# A minibinder against a Lactobacillales DUF503 protein

The target is a DUF503 domain-containing protein from Lactobacillales, or possibly one domain of it.

Target sequence: MILLGLEITFTFASDSLKDKRRILQSMMKKVSAKYGVSVAETGDQDVINQAILGMGIVSNSYGFAEKMLNQAVDFCEANYPIEVIQQDWYE

Starting binder: MLSIEEKEELVDKLIAADKRFQELQKKKGFKDPETKKAMLELTKARRNVRVEIGSDALDIFYDYMGGDEEAYEEGKRKMKELARKQEAANQ

Predicted structure:
């Protein structure tokens, strides 16, 4: 059994915590649905222009798990006004 | 805006970044500072290919990532072929 986690720190353009919350809720919902990952905000909840998002996946293939988590990151950057500045992996 | 030669260089850089990350991850693991740096560079390289060539190029990359040398050469060739077809279609 492979259990792989990824925590990303990213910046985004946001004028308020309300706007940030709306962006994150949309992002987390779509990432979970599209890539089959468990996702939650894991830090910087009270910071307007930065967030930390944790993602996890269970698989029988390390390569597949790595692919899905990286595709989730690419999806977020492609569809939301964010830039990933740090990544932390957990196994 | 980038020339075809510059786009092909981005493909080369993406492949090199994945090779570097995969090597470091196997030798040193995810928590090593060099591995973390290589992962961020890989994310930047994927971003550049997505922005300048398109998401279809990343779909190809993900079919070949983490493979052997033959797989990397085939992935590189296919991504460059995609970029060339786009350039021809824009003429």

All structures and outcomes here are computed predictions, with nothing measured in a lab.

## The binder's loops and helix 2 arginines

Looking at p.Arg46Lys + p.Met65Phe, the predicted binding verdict is strongly unfavorable, so the starting design remains the current lead. There, binder Arg46 on helix 2 lies against target Asn70 and forms a salt bridge with Asp74, while the binder's loop residue Met65 rests on target Glu66 and Lys67. The variant cannot be placed reliably on the target, so its contacts are unknown and neither swap can be singled out.

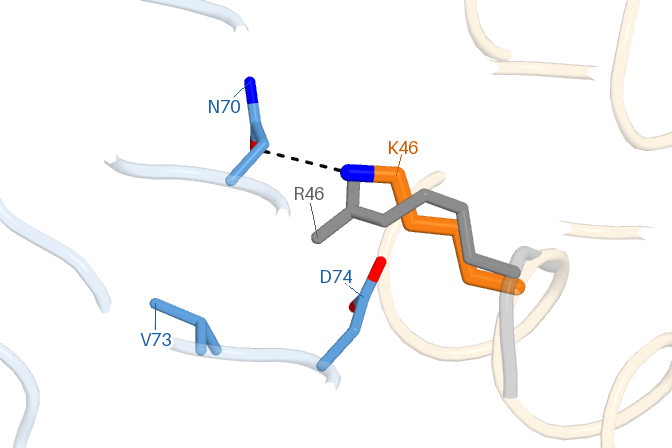
The p.Arg46Lys swap, with the old side chain gray, the new one orange, and target Asn70, Val73 and Asp74 blue. These views use one predicted model apiece and draw its polar contacts as dashes; only those that persist from model to model count as bonds in the text.

For the p.Phe30Val + p.Met65Tyr variant, the interface is predicted to bind about the same, and the lead is unchanged. Binder Phe30, in a loop, covers target Leu4, Tyr62, Trp89 and Glu91, whereas valine reaches only Trp89 and Glu91. Binder Tyr65 adds hydrogen bonds to target Glu66 and Asn70, so a loss and a gain may be cancelling.

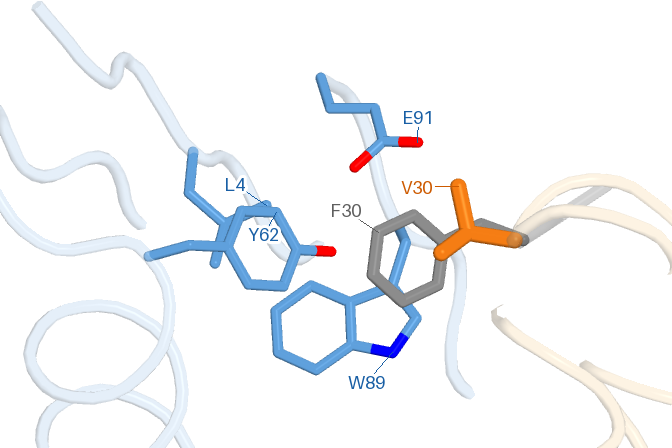
The p.Phe30Val swap beside target Leu4, Tyr62, Trp89 and Glu91.

Modelling suggests that p.Phe30His + p.Arg47His leaves affinity far lower than before, and both swaps are dropped. They replace the binder's hydrophobic Phe30 ring with a polar one and remove an arginine that pairs with target Glu77. Either could hurt, but there is no trustworthy bound structure to inspect.

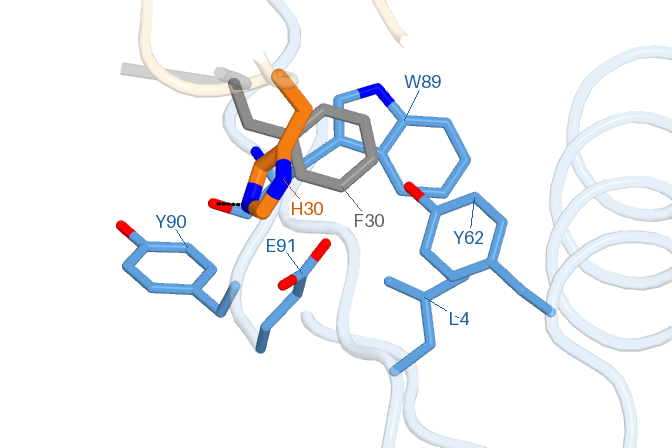
The p.Phe30His swap with target Leu4, Tyr62, Trp89, Tyr90 and Glu91.

With p.Phe30Arg + p.Met65Pro, the computed verdict is neutral, and the starting design stays. Binder Arg30 lies against target Tyr62 and Trp89, hydrogen-bonds to that tyrosine, and forms salt bridges with target Glu66 and Glu91. Losses elsewhere may offset this: binder Pro65 makes no lasting contact, and binder Gln22 and Arg50 lose their polar links to target Glu66 and Glu77, respectively.

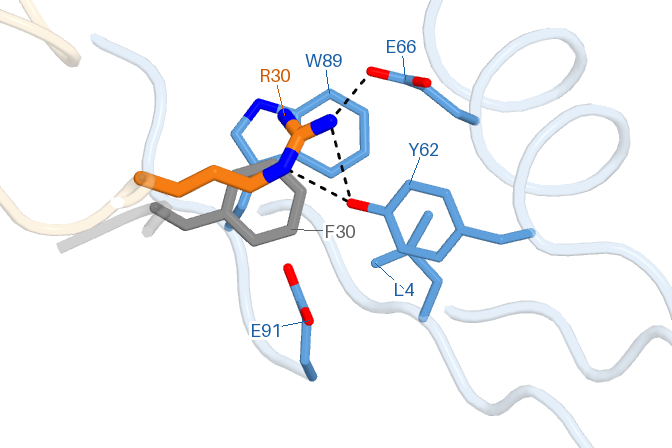
The p.Phe30Arg swap among target Leu4, Tyr62, Glu66, Trp89 and Glu91.

For p.Met65Tyr alone, the interface is predicted to bind better, and this variant becomes the current lead. Tyrosine preserves methionine's packing against target Glu66 and Lys67 while hydrogen-bonding to Glu66 and Asn70, so a ring with a polar tip seems to suit this helix surface. Binder Lys31 also gains a hydrogen bond to the backbone of target Trp89. By comparison, p.Phe30Val appears to cancel this benefit in the earlier pair.

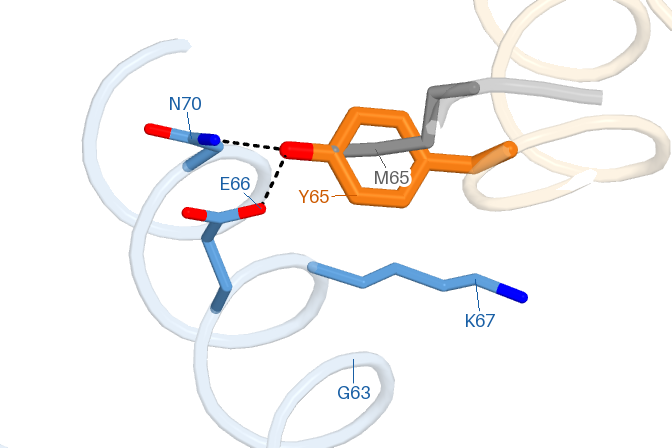
The p.Met65Tyr swap near target Gly63, Glu66, Lys67 and Asn70.

## Along the target's strand and helix

The prediction is that p.Leu40Glu leaves affinity lower, so leucine stays. Binder Leu40 on helix 2 sits against Ile85 on the target's strand, while glutamate finds no stable partner, probably because a carboxylate suits that greasy spot poorly. Binder Lys31 also loses its backbone bond, and binder Lys36 its salt bridge to target Asp88.

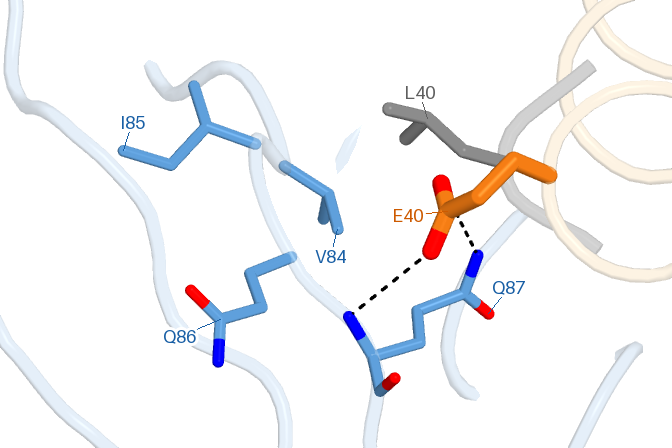
The p.Leu40Glu swap alongside target Val84, Ile85, Gln86 and Gln87.

Looking at p.Gln25Arg + p.Ser55Thr, the predicted verdict is favorable, and both swaps enter the current lead. On binder helix 1, Arg25 keeps glutamine's hydrogen bond to target Tyr62, now leans on that residue too, and forms a salt bridge with target Glu66. Binder Lys31 loses its backbone bond. Neither serine nor threonine at binder position 55 steadily engages the target, which makes arginine the likelier contributor, though no variant separates them.

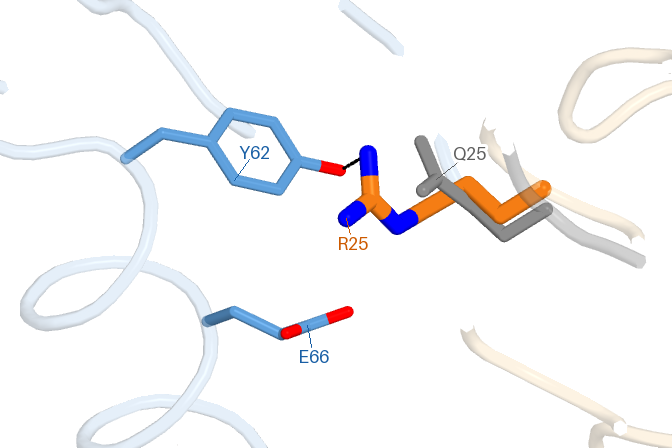
The p.Gln25Arg swap with target Tyr62 and Glu66.

The p.Arg50Ala variant is expected to bind far worse and is discarded. Binder Arg50 on helix 2 stretches over target Glu77 and Ala78, pairing with the glutamate, and alanine holds neither. Binder Arg47 loses its own salt bridge to target Glu77 as well. Some new packing appears nearby, but apparently cannot make up for leaving that acid unpaired.

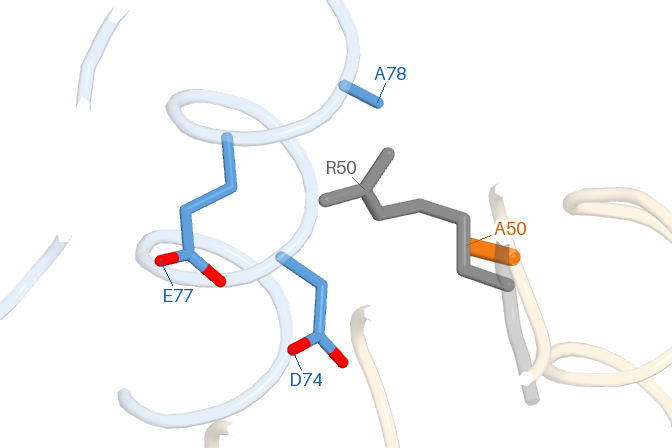
The p.Arg50Ala swap beside target Asp74, Glu77 and Ala78.

## The binder's N-terminus, helix 1 and adjoining loop

Modelling suggests that p.Leu2Ala leaves affinity about where it was, and the swap is not kept. Neither side chain makes a persistent target contact from the binder's N-terminal loop, which fits the result.

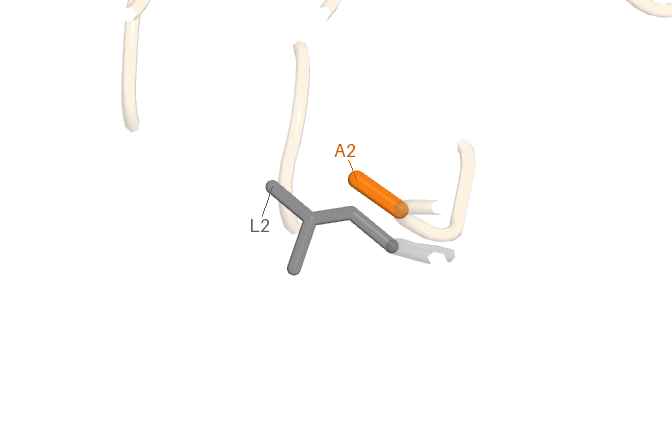
The p.Leu2Ala swap, with no target residue near enough to draw.

For p.Gln22Phe, the computed binding verdict is strongly unfavorable, so glutamine stays. Binder Gln22 hydrogen-bonds to target Glu66, whereas phenylalanine merely presses against it. The likely cost is covering a carboxylate while taking away one of its donors.

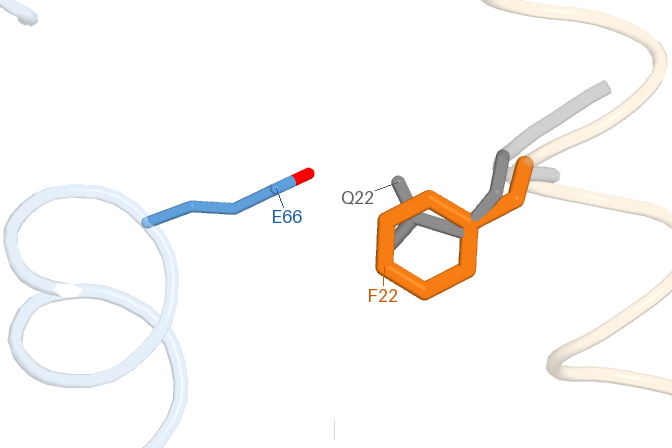
The p.Gln22Phe swap next to target Glu66.

For the p.Phe21Glu + p.Phe30Val variant, the interface is predicted to bind better, making it the current lead. Binder Phe21 only grazes target Glu66, and its replacement puts a like charge nearby, while binder Val30 again gives up target Leu4 and Tyr62. Those contacts do not explain a gain. The benefit may be indirect, since binder Arg25 now settles against target Glu66 and Trp89, and binder Lys31 regains the backbone of that tryptophan. Neither swap can take the credit alone.

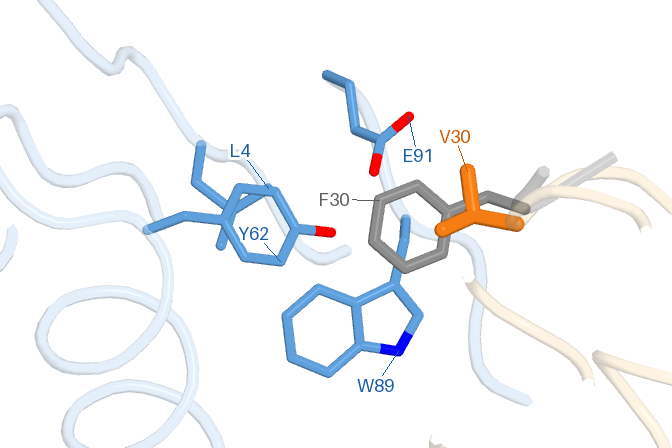
The p.Phe30Val swap with target Leu4, Tyr62, Trp89 and Glu91.

## Binder helix 2 and its flanking helices

The prediction is that p.Arg25Met + p.Thr43Asn leaves affinity much lower, and the lead stands. Binder Met25 still touches target Tyr62 but lacks arginine's hydrogen bond and salt bridge. Binder Thr43 hydrogen-bonds to target Gln87, whereas asparagine only brushes that area. Binder Lys31, Lys36 and Arg50 also lose polar links, suggesting a broad disturbance that cannot be assigned to one swap.

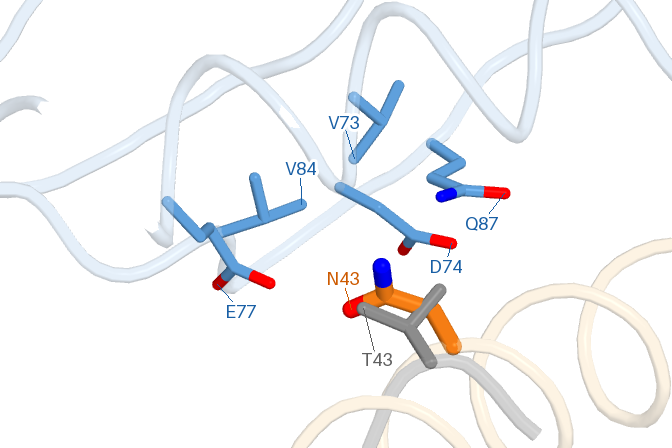
The p.Thr43Asn swap among target Val73, Asp74, Glu77, Val84 and Gln87.

Looking at p.Met39Trp, the predicted verdict is neutral, and it is not carried forward. Binder Met39 rests on target Trp89; tryptophan additionally reaches target Val73, Val84 and Gln87 and hydrogen-bonds to Asn70. Binder Lys31 and Lys36 gain polar contacts, but binder Thr43 loses its hydrogen bond and Arg50 its salt bridge. The extra bulk seems to trade one set of interactions for another.

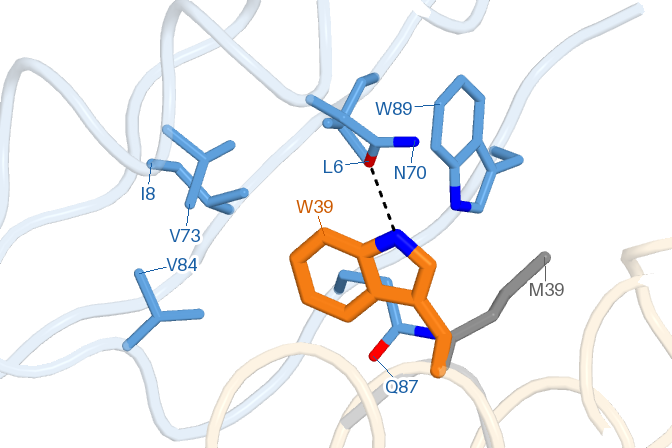
The p.Met39Trp swap with target residues including Asn70, Val73, Val84, Gln87 and Trp89.

The p.Arg50Lys variant is modelled as binding far worse, so arginine is retained. Lysine keeps the positive charge and the contact with target Ala78, yet no longer engages target Glu77. Together with the alanine result, this suggests that the site needs arginine's reach and forked guanidinium group.

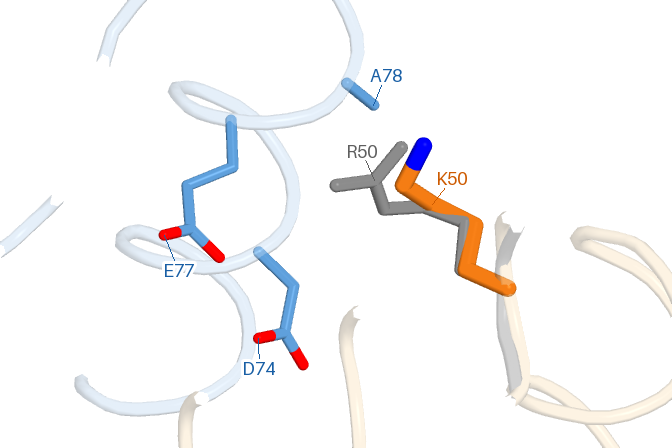
The p.Arg50Lys swap near target Asp74, Glu77 and Ala78.

Modelling suggests that p.Met39Ser leaves affinity higher than before, and it joins the current lead. Serine gives up methionine's packing against target Trp89 and only skims that residue and Gln87. The contacts do not explain the improvement, although both swaps at this position suggest that bulk is unnecessary.

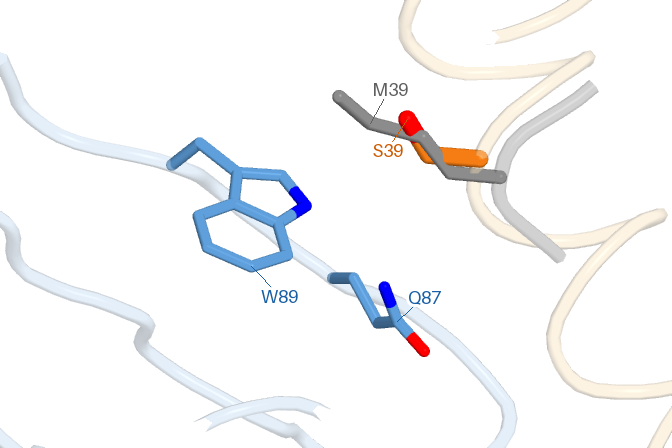
The p.Met39Ser swap beside target Gln87 and Trp89.

With p.Arg25Lys + p.Tyr62Arg, the computed verdict is unfavorable, and neither is kept. Binder Lys25 still pairs with target Glu66 but loses the hydrogen bond to target Tyr62 and the contact with Trp89. The binder's own Tyr62, on helix 3, spans target Lys67, Asn70 and Gln71 and hydrogen-bonds to Asp74; arginine forms a salt bridge with that aspartate but lies against only Gln71. Binder Ser39 gains hydrogen bonds, while binder Gln22 loses its own. Charge pairing seems insufficient to replace the lost fit, though each swap's share is unknown.

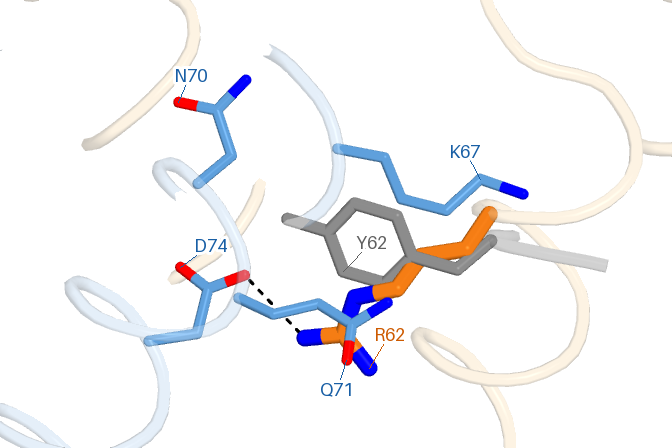
The binder's p.Tyr62Arg swap with target Lys67, Asn70, Gln71 and Asp74.

## The whole interface

The best design carries p.Phe21Glu + p.Gln25Arg + p.Phe30Val + p.Met39Ser + p.Ser55Thr + p.Met65Tyr. It is predicted to bind far better than the starting binder, with a confidently modelled interface.

Final binder: MLSIEEKEELVDKLIAADKREQELRKKKGVKDPETKKASLELTKARRNVRVEIGTDALDIFYDYYGGDEEAYEEGKRKMKELARKQEAANQ

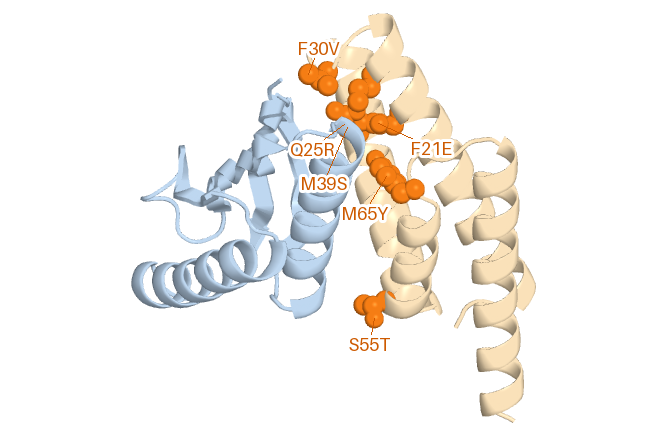
The final complex, with the target pale blue, the binder pale orange, and side chains that differ from the start as orange spheres.

The predictions favor a binder that supplies well-placed partners for the acids on the target's helix. Target Glu66 takes hydrogen bonds from binder Gln22 and Tyr65 and a salt bridge from Arg25. Target Asp74 pairs with binder Arg46 and Tyr62, and target Glu77 with binder Arg47 and Arg50. Along the strand, the favored design keeps hydrophobic Leu40 against target Ile85, with binder Thr43, Lys36 and Lys31 supplying polar contacts to target Gln87, Asp88 and the Trp89 backbone.

On the binder, a small serine is favored at position 39, and valine works at 30 in the company of Glu21 and Arg25. The predictions argue against replacing Arg50, even with lysine, and against a nonpolar ring at 22 or an acid at 40. They also counsel caution at 25, 43, 46, 47 and 62, although that evidence comes only from paired swaps.